# A Helical Minibinder for a Sigma Factor

A tyrosine, with a ring to pack against and a hydroxyl for hydrogen bonding, marked one end of the binding site on an RNA polymerase sigma factor from Eubacteriaceae. From it ran a hydrophobic strip bordered by charged and polar side chains.

Target sequence: MDLEERIHSIQRGDISQFEWIVEEYKNKIFSLAYGYTKDSYLAQDLTQDIFVRLYKNINSFQGQSSFSTWLYRVAKNQCIDWTRRNKKRMENTFLEEGQWDFKDLDIGPEERAIRKEKNQLLYEALESLPEKYRTPLMLFHFQNLSYGEIAEVLDLPSKTVATHLYRGKKLLREKLISKGRGDMLWTALL

Starting minibinder, 64 residues: NDEEDKKFKKKLKKIRKMIKKKKKKKKKSDDDDSDEIEEEIEALSILLIRLRILYFFYQRRKRQ

Modelled complex:
């Protein structure tokens, strides 16, 4: 069954086809959410809310863009709305953030080491970037969107997206090199 | 581990069955009950989505 047939089936009420959407996009949506929450537990909650929002709004998709573009627009808007609603909470809960990390992290030593080498370095570097560079980089690198698709998602001219990606990649590389992590593997991620 | 995975899968399967059963009931229902059954189907669908995401994060923590 191709993507268009799945979407039409979902719009007719077939929840089983929406489970396929969840399976296909779960990692990508989590990565986007984590970029905004910077906390694994909050990102898990936001991911749930994003997929519920996608389900409730699937009928608004009528082919005006690719499905991926529509999906990431809904997801990105939900992430921004979440940040606005939770700005006070984040500012007031530093100490509680430590507790959340402690209670939410139940992973083995091997998994923690792998996570540190691959994800922590990249997310730390991304966190240090202004949002105007971070969001396009996440969409390009982790969600594999084209420049044109990113432009549609962010409501920016394609030339602006190209400039932001170029400058963002340069800053990201500089951050990774300054941390002594400029080997070919890290450079290739950019 | 495997037992927890089986429990999650059993819950998901049960919710899918409940949705299917209520869809059959909606097709047989008169006009008055149809809207209420549809609300129940939507609530179960949202629960299914949330549980699928919780299961994904459970598996992710187990591997990491």
């Amino acid at each position: 069954m191709d993507l268009e047939e799945r979407i039409h089936s979902i719009q007719r009420g077939d929840i089983s086809q929406f489970e396929w959407i969840v399976e296909e996009y779960k990692n990508k949506i989590f990565s986007l959410a984590y970029g905004y929450t910077k906390d694994s537990y909050l990102a898990q909650d936001l991911t749930q809310d994003i997929f519920v929002r996608l389900y409730k709004n699937i009928n608004s998709f009528q082919g005006q863009s690719s499905f991926s573009t529509w999906l990431y627009r809904v997801a990105k808007n939900q992430c921004i709305d979440w940040t606005r609603r939770n700005k006070k909470r984040m500012e007031n809960t530093f100490l509680e953030e430590g507790q959340w990390d402690f209670k939410d992290l139940d992973i083995g030593p091997e998994e923690r080491a792998i996570r540190k080498e691959k994800n922590q370095l990249l997310y730390e570097a991304l966190e240090s970037l202004p949002e105007k560079y971070r969001t396009p980089l996440m969409l390009f690198h982790f969600q594999n969107l084209s420049y044109g698709e990113i432009a549609e998602v962010l409501d920016l001219p394609s030339k602006t997206v190209a400039t932001h990606l170029y400058r963002g990649k340069k800053l990201l590389r500089e951050k990774l090199i300054s941390k002594g992590r400029g080997d070919m593997l890290w450079t290739a991620l950019l | 581990n495997d037992e927890e995975d089986k429990k999650f899968k059993k819950k998901l399967k049960k919710i899918r069955k409940m949705i299917k059963k209520k869809k059959k009931k909606k097709k047989k229902s008169d006009d008055d009950d149809s809207d209420e059954i549809e609300e129940e189907i939507e609530a179960l669908s949202i629960l299914l989505i949330r549980l699928r995401i919780l299961y994904f994060f459970y598996q992710r923590r187990k591997r990491q």

The binder's second helix lay along this strip, from target Tyr55 to Phe30, while its first helix reached the edge near target Ile15 and Glu19. Each mutant was made from the best design so far, the incumbent, and compared with it. All structures and binding outcomes were computed, and none was measured at the bench.

## The polar borders and nearby positions

The first swap, Asp32Lys, reversed a charge on the binder's second helix, where the aspartate had no steady target contact. With this swap, predicted affinity was preserved, and the starting design remained the incumbent. The lysine also found no partner, which probably explained the indifference.

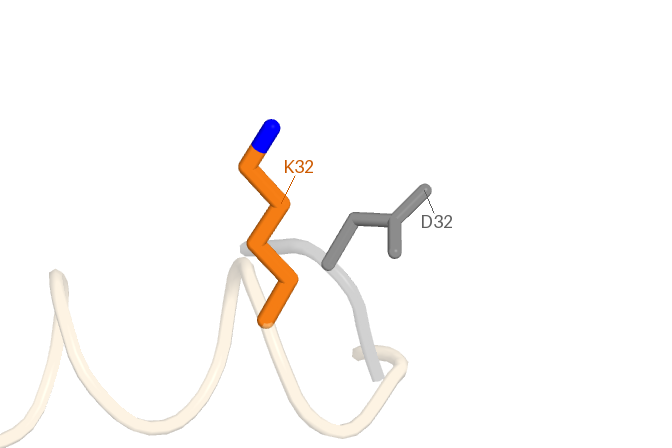
Asp32Lys is shown with the old side chain gray and the new one orange; target residues, blue in other close-ups, are too distant to appear. Each close-up shows one of several predicted models, with close polar atoms joined by dashes; the description keeps to bonds found in a majority of the models.

In Arg50Tyr/Phe56Thr, the binder's arginine had formed a salt bridge with target Asp49 and rested on Val52, while its phenylalanine had covered target Lys26 and Asn27. Once both were swapped, the binder was predicted to grip far more loosely than the incumbent. No reliable bound arrangement emerged. Losing a charge pair and a broad ring together was a plausible cause, though neither loss was isolated.

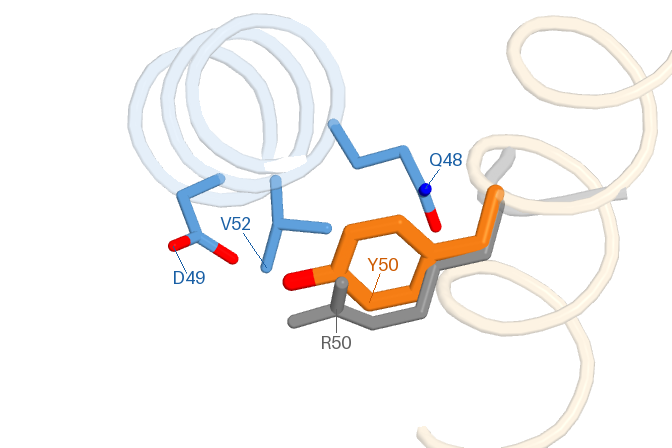
Arg50Tyr is overlaid on the earlier pose beside target Gln48, Asp49 and Val52.

Arg16Tyr replaced the first helix's salt bridge partner for target Glu19. For this mutant, modelled association was disfavored relative to the incumbent. The tyrosine hydrogen-bonded to Glu19 and lay against target Ile15 and Ser16, while binder Arg52 lost its bridge to target Glu23. Added packing apparently could not repay the lost electrostatic attraction.

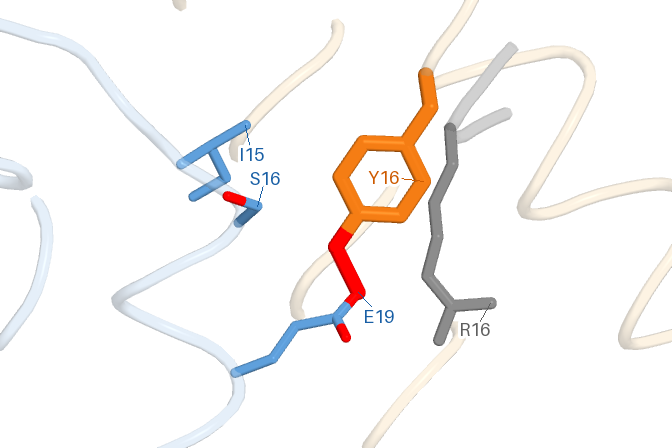
Arg16Tyr is shown with target Ile15, Ser16 and Glu19.

Next came Leu54Arg, at a binder leucine that had leaned on target Gln48. The predicted effect was a tighter hold, and the mutant became the incumbent. The arginine only grazed Gln48, so contacts did not explain the gain. A polar side chain may simply have suited this border better.

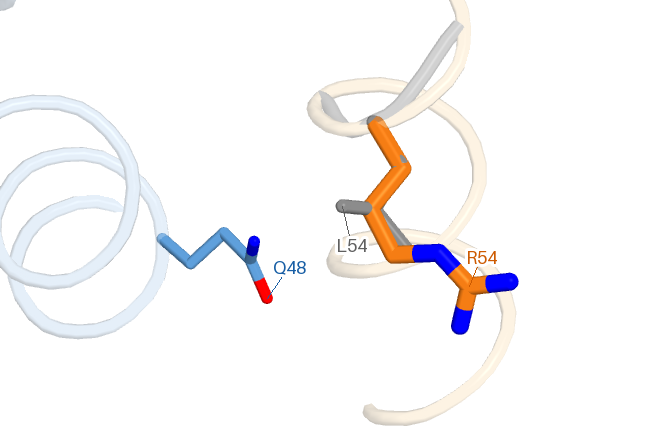
Leu54Arg is shown beside target Gln48.

Phe56Tyr added a hydroxyl to the binder ring lying against target Lys26 and Asn27. Computed affinity held steady, and the swap was not kept. The tyrosine still packed against Lys26 and now hydrogen-bonded to Asn27, a bond perhaps worth little more than the bonds to water it replaced.

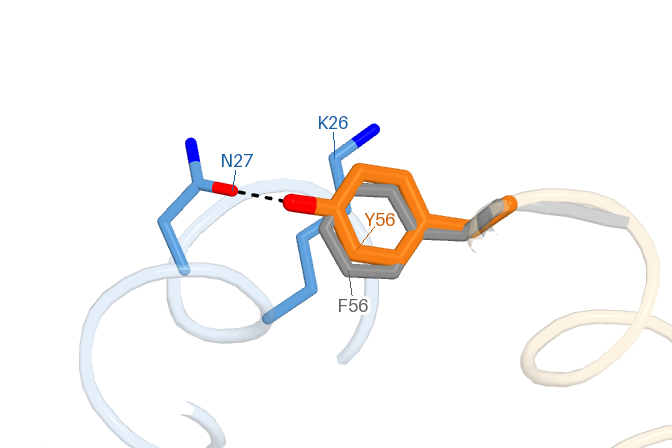
Phe56Tyr is shown with target Lys26 and Asn27.

Leu47Ala trimmed a second-helix leucine that had no lasting contact with the target. The binder was then expected to grip more tightly than the incumbent, and the swap was carried forward with Leu54Arg. Alanine made no steady contact either. Its strong helix preference, or the removal of spare hydrophobic surface, may have helped indirectly.

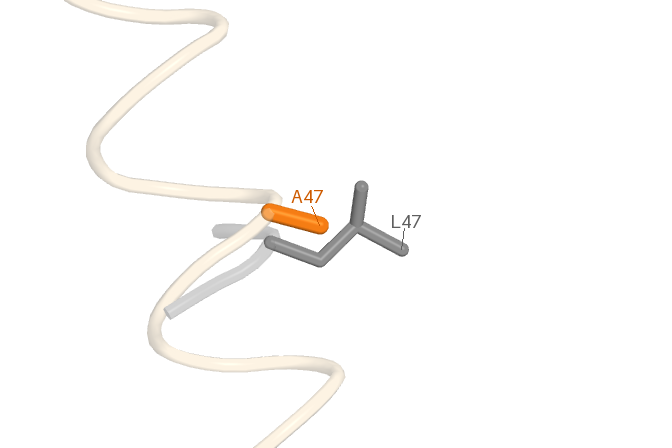
Leu47Ala is shown with no target residue near enough to draw.

## The hydrophobic strip and its rim

Ile49Trp enlarged a binder residue nestled among target Ile15, Phe18, Phe51 and Tyr55. Predicted association was strongly disfavored relative to the incumbent. The mutant could not be placed on the target with confidence, probably because the rigid indole was too bulky for a hollow that accommodated isoleucine.

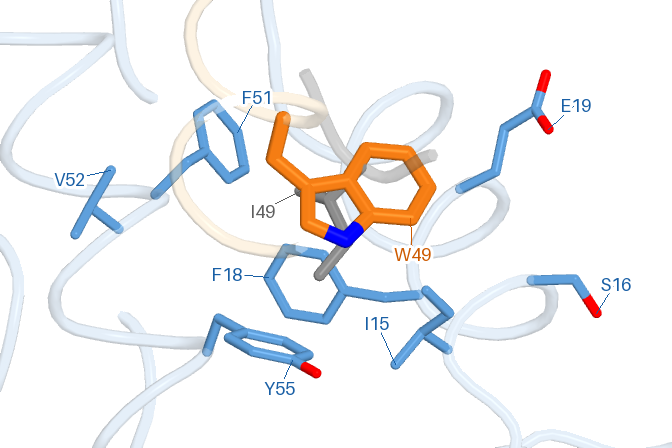
Ile49Trp is shown amid target residues including Ile15, Phe18, Phe51 and Tyr55.

Glu39Lys/Phe56Trp changed a binder glutamate without a steady partner and the ring on target Lys26 and Asn27. The modelled hold was neither tighter nor looser, so the incumbent stayed. Lys39 remained free, while Trp56 extended to target Phe30. Binder Arg60 lost its own contact with Phe30, suggesting that packing had merely been redistributed.

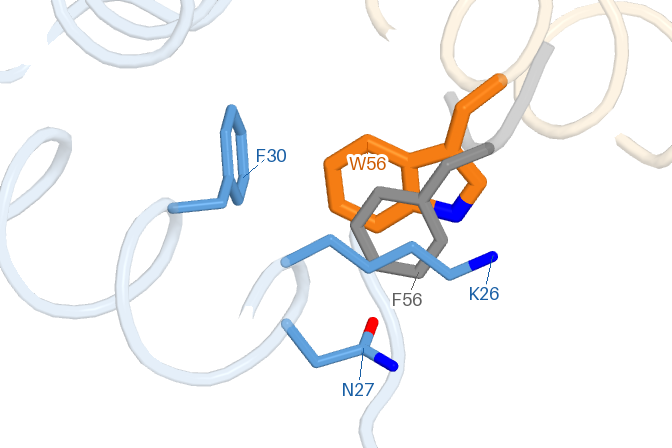
Phe56Trp is shown with target Lys26, Asn27 and Phe30.

In Ile53Leu/Arg54Glu, the binder's isoleucine had sat against target Thr47, Gln48 and Phe51, and its arginine had brushed Gln44 and Gln48. Predicted affinity was essentially unchanged, and neither swap was kept. Leucine retained the isoleucine's partners and added target Val22, while glutamate skimmed Gln48. Unless the swaps offset each other, position 54 did not need a positive charge.

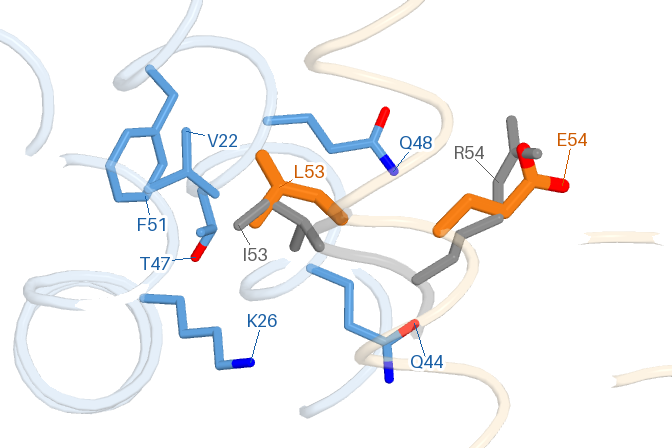
Ile53Leu/Arg54Glu is shown with target Val22, Lys26, Gln44, Thr47, Gln48 and Phe51.

Phe56Trp was then made alone, again replacing the ring beside target Lys26 and Asn27. This binder was predicted to grip about as tightly as the incumbent, which stood. Tryptophan once more reached target Phe30. All three aromatic side chains had now fared alike, suggesting that one ring supplied enough surface.

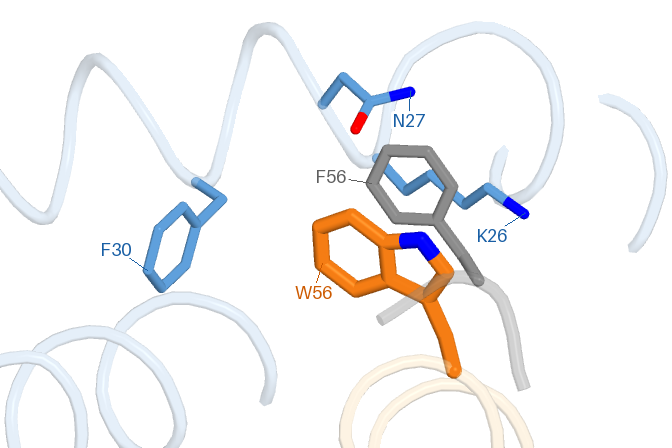
The single swap Phe56Trp is shown against target Lys26, Asn27 and Phe30.

Leu48Gly/Ile49Arg altered the binder leucine touching target Ile15 and Glu19, along with the isoleucine in the hollow beside Phe18 and Phe51. Computed association was heavily disfavored relative to the incumbent, and no trustworthy pose resulted. Glycine removes packing and destabilizes helices, while arginine is costly to bury among nonpolar groups, so either could have been responsible.

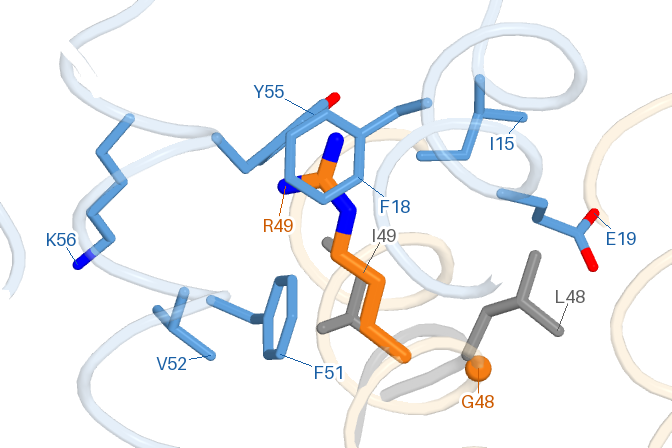
Leu48Gly/Ile49Arg is overlaid on the earlier pose near target Ile15, Phe18, Glu19, Phe51 and Tyr55.

Arg52Met/Phe57Met replaced a binder arginine bridging to target Glu19 and Glu23, and a phenylalanine contacting target Phe30, Gln44 and Thr47. The predicted hold was tighter, and this mutant became the incumbent. Met52 lay along both glutamates and target Val22, while Met57 kept Phe30 and Gln44. Flexible nonpolar chains may have fitted these surfaces better, but neither swap could be credited alone.

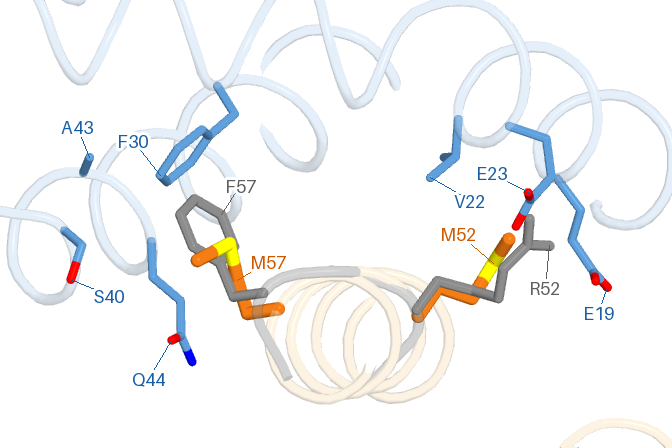
Arg52Met/Phe57Met is shown with target residues including Glu19, Val22, Glu23, Phe30 and Gln44.

Arg60Lys shortened a binder side chain that by then rested on target Phe30. Modelled affinity was maintained, and arginine stayed. Lysine met the same ring, presumably because it too offered a long chain with a positive tip.

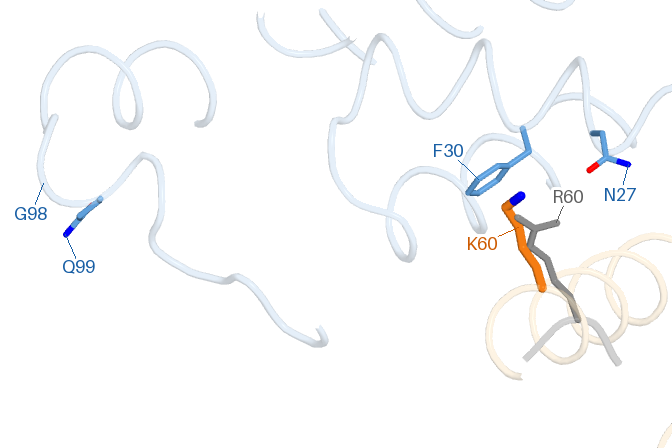
Arg60Lys is shown with target Asn27, Phe30, Gly98 and Gln99.

In Met52Phe/Arg54Pro, the binder's methionine had spanned target Glu19, Val22 and Glu23, and its arginine had lightly touched Gln44 and Gln48. With both swapped, the binder was expected to grip far more loosely than the incumbent. The pose shifted, Phe52 missed Glu23, and binder Ile19 and Ser45 left target Ile15. Proline, lacking a backbone hydrogen-bond donor, may have distorted the helix, although the stiffer ring could also have contributed.

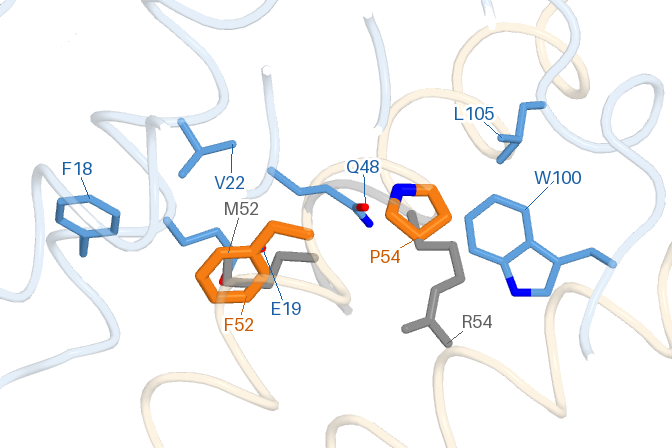
Met52Phe/Arg54Pro is shown with the old binder overlaid on the new pose, near target Phe18, Glu19, Val22 and Gln48.

## The outer surface and the ends of the interface

Glu40Gln neutralized a second-helix residue with no persistent target contact. Predicted association was on par with the incumbent, which was retained. Glutamine likewise stayed clear of the target, so this charge seemed to matter little.

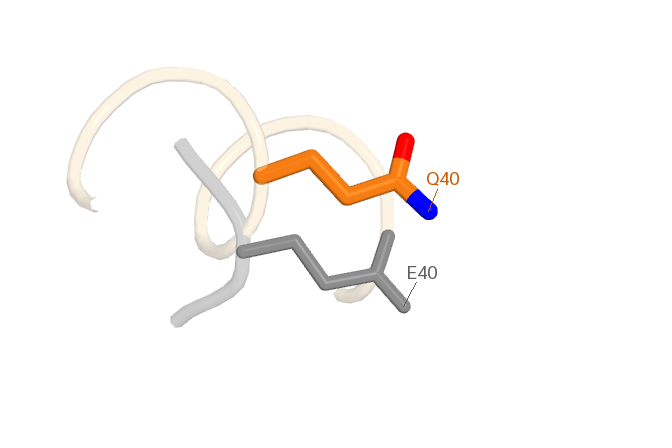
Glu40Gln is shown with no target residue within drawing range.

Lys7Arg exchanged basic residues on the first helix, where lysine had no regular target partner. The computed hold neither tightened nor loosened, and the swap was dropped. Arginine gained no contact and kept the same charge, which probably left the interface undisturbed.

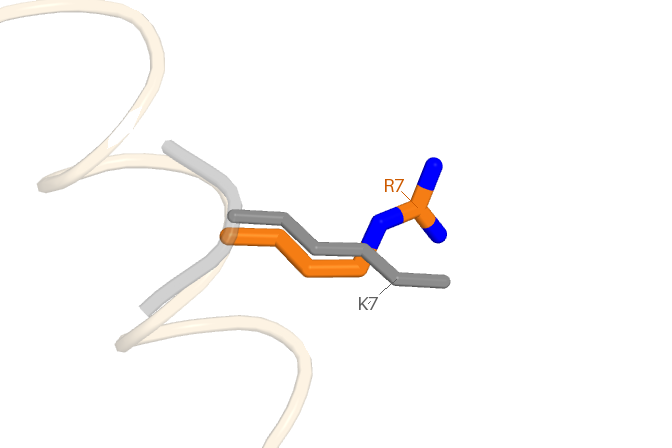
Lys7Arg is shown without target residues, none being close enough.

Arg16His/Arg60Gln replaced two binder arginines, one paired with target Glu19 and the other resting on Phe30. Where both swaps were made, predicted affinity slipped. His16 hydrogen-bonded to Glu19 without a salt bridge, and Gln60 touched target Phe102 instead of Phe30. As with Arg16Tyr, lost charge at position 16 offered an explanation, though position 60 may have shared the cost.

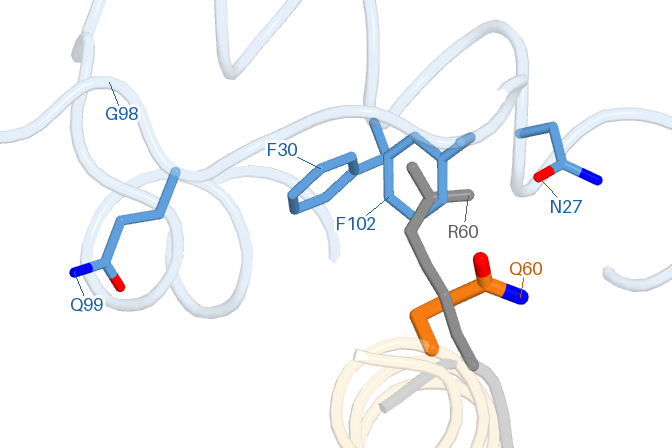
Arg60Gln is shown with target Asn27, Phe30, Gly98, Gln99 and Phe102.

Glu42Asp shortened a binder glutamate that had only just reached target Tyr55 and Lys56. The mutant was predicted to grip about as firmly as the incumbent and was not adopted. Aspartate hydrogen-bonded to Tyr55, but competition from water may have limited the value of that peripheral bond.

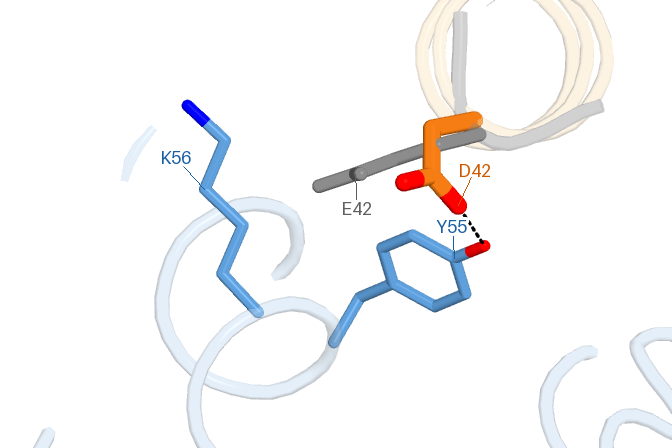
Glu42Asp is shown beside target Tyr55 and Lys56.

## The whole interface

The best design overall carried Leu47Ala/Arg52Met/Leu54Arg/Phe57Met. Its interface was modelled with confidence, and its predicted binding was far better than that of the starting design.

Final sequence: NDEEDKKFKKKLKKIRKMIKKKKKKKKKSDDDDSDEIEEEIEALSIALIRLMIRYFMYQRRKRQ

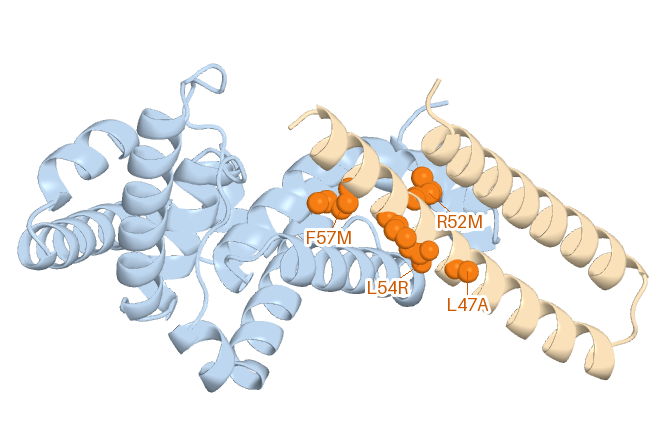
The final complex is shown with the target pale blue, the binder pale orange and the side chains that differ from the start as orange spheres.

The predictions favored an unbroken second helix laying medium-sized nonpolar side chains along the target's hydrophobic strip. Binder Ile49 sat against target Phe18, Phe51 and Tyr55, and Ile53 continued that packing, with leucine tolerated there in a double mutant. Methionines at binder positions 52 and 57 were favored as a pair, while position 56 accepted phenylalanine, tyrosine or tryptophan. Binder Ile19, Ser45 and Ile46 also contacted the target but were never varied.

At the borders, the favored designs kept binder Arg16 against target Glu19, binder Arg50 against target Asp49, and a long basic side chain at position 60 beside target Phe30. Alanine at binder position 47 and arginine at 54 were preferred to leucine despite making little or no contact, whereas extra peripheral hydrogen bonds and remote charge changes brought no predicted gain.

The predictions argued against tryptophan at binder position 49 and against an uncharged residue at 16. On the less specific evidence of double mutants, they also disfavored glycine at 48 with arginine at 49, tyrosine at 50 with threonine at 56, and phenylalanine at 52 with proline at 54.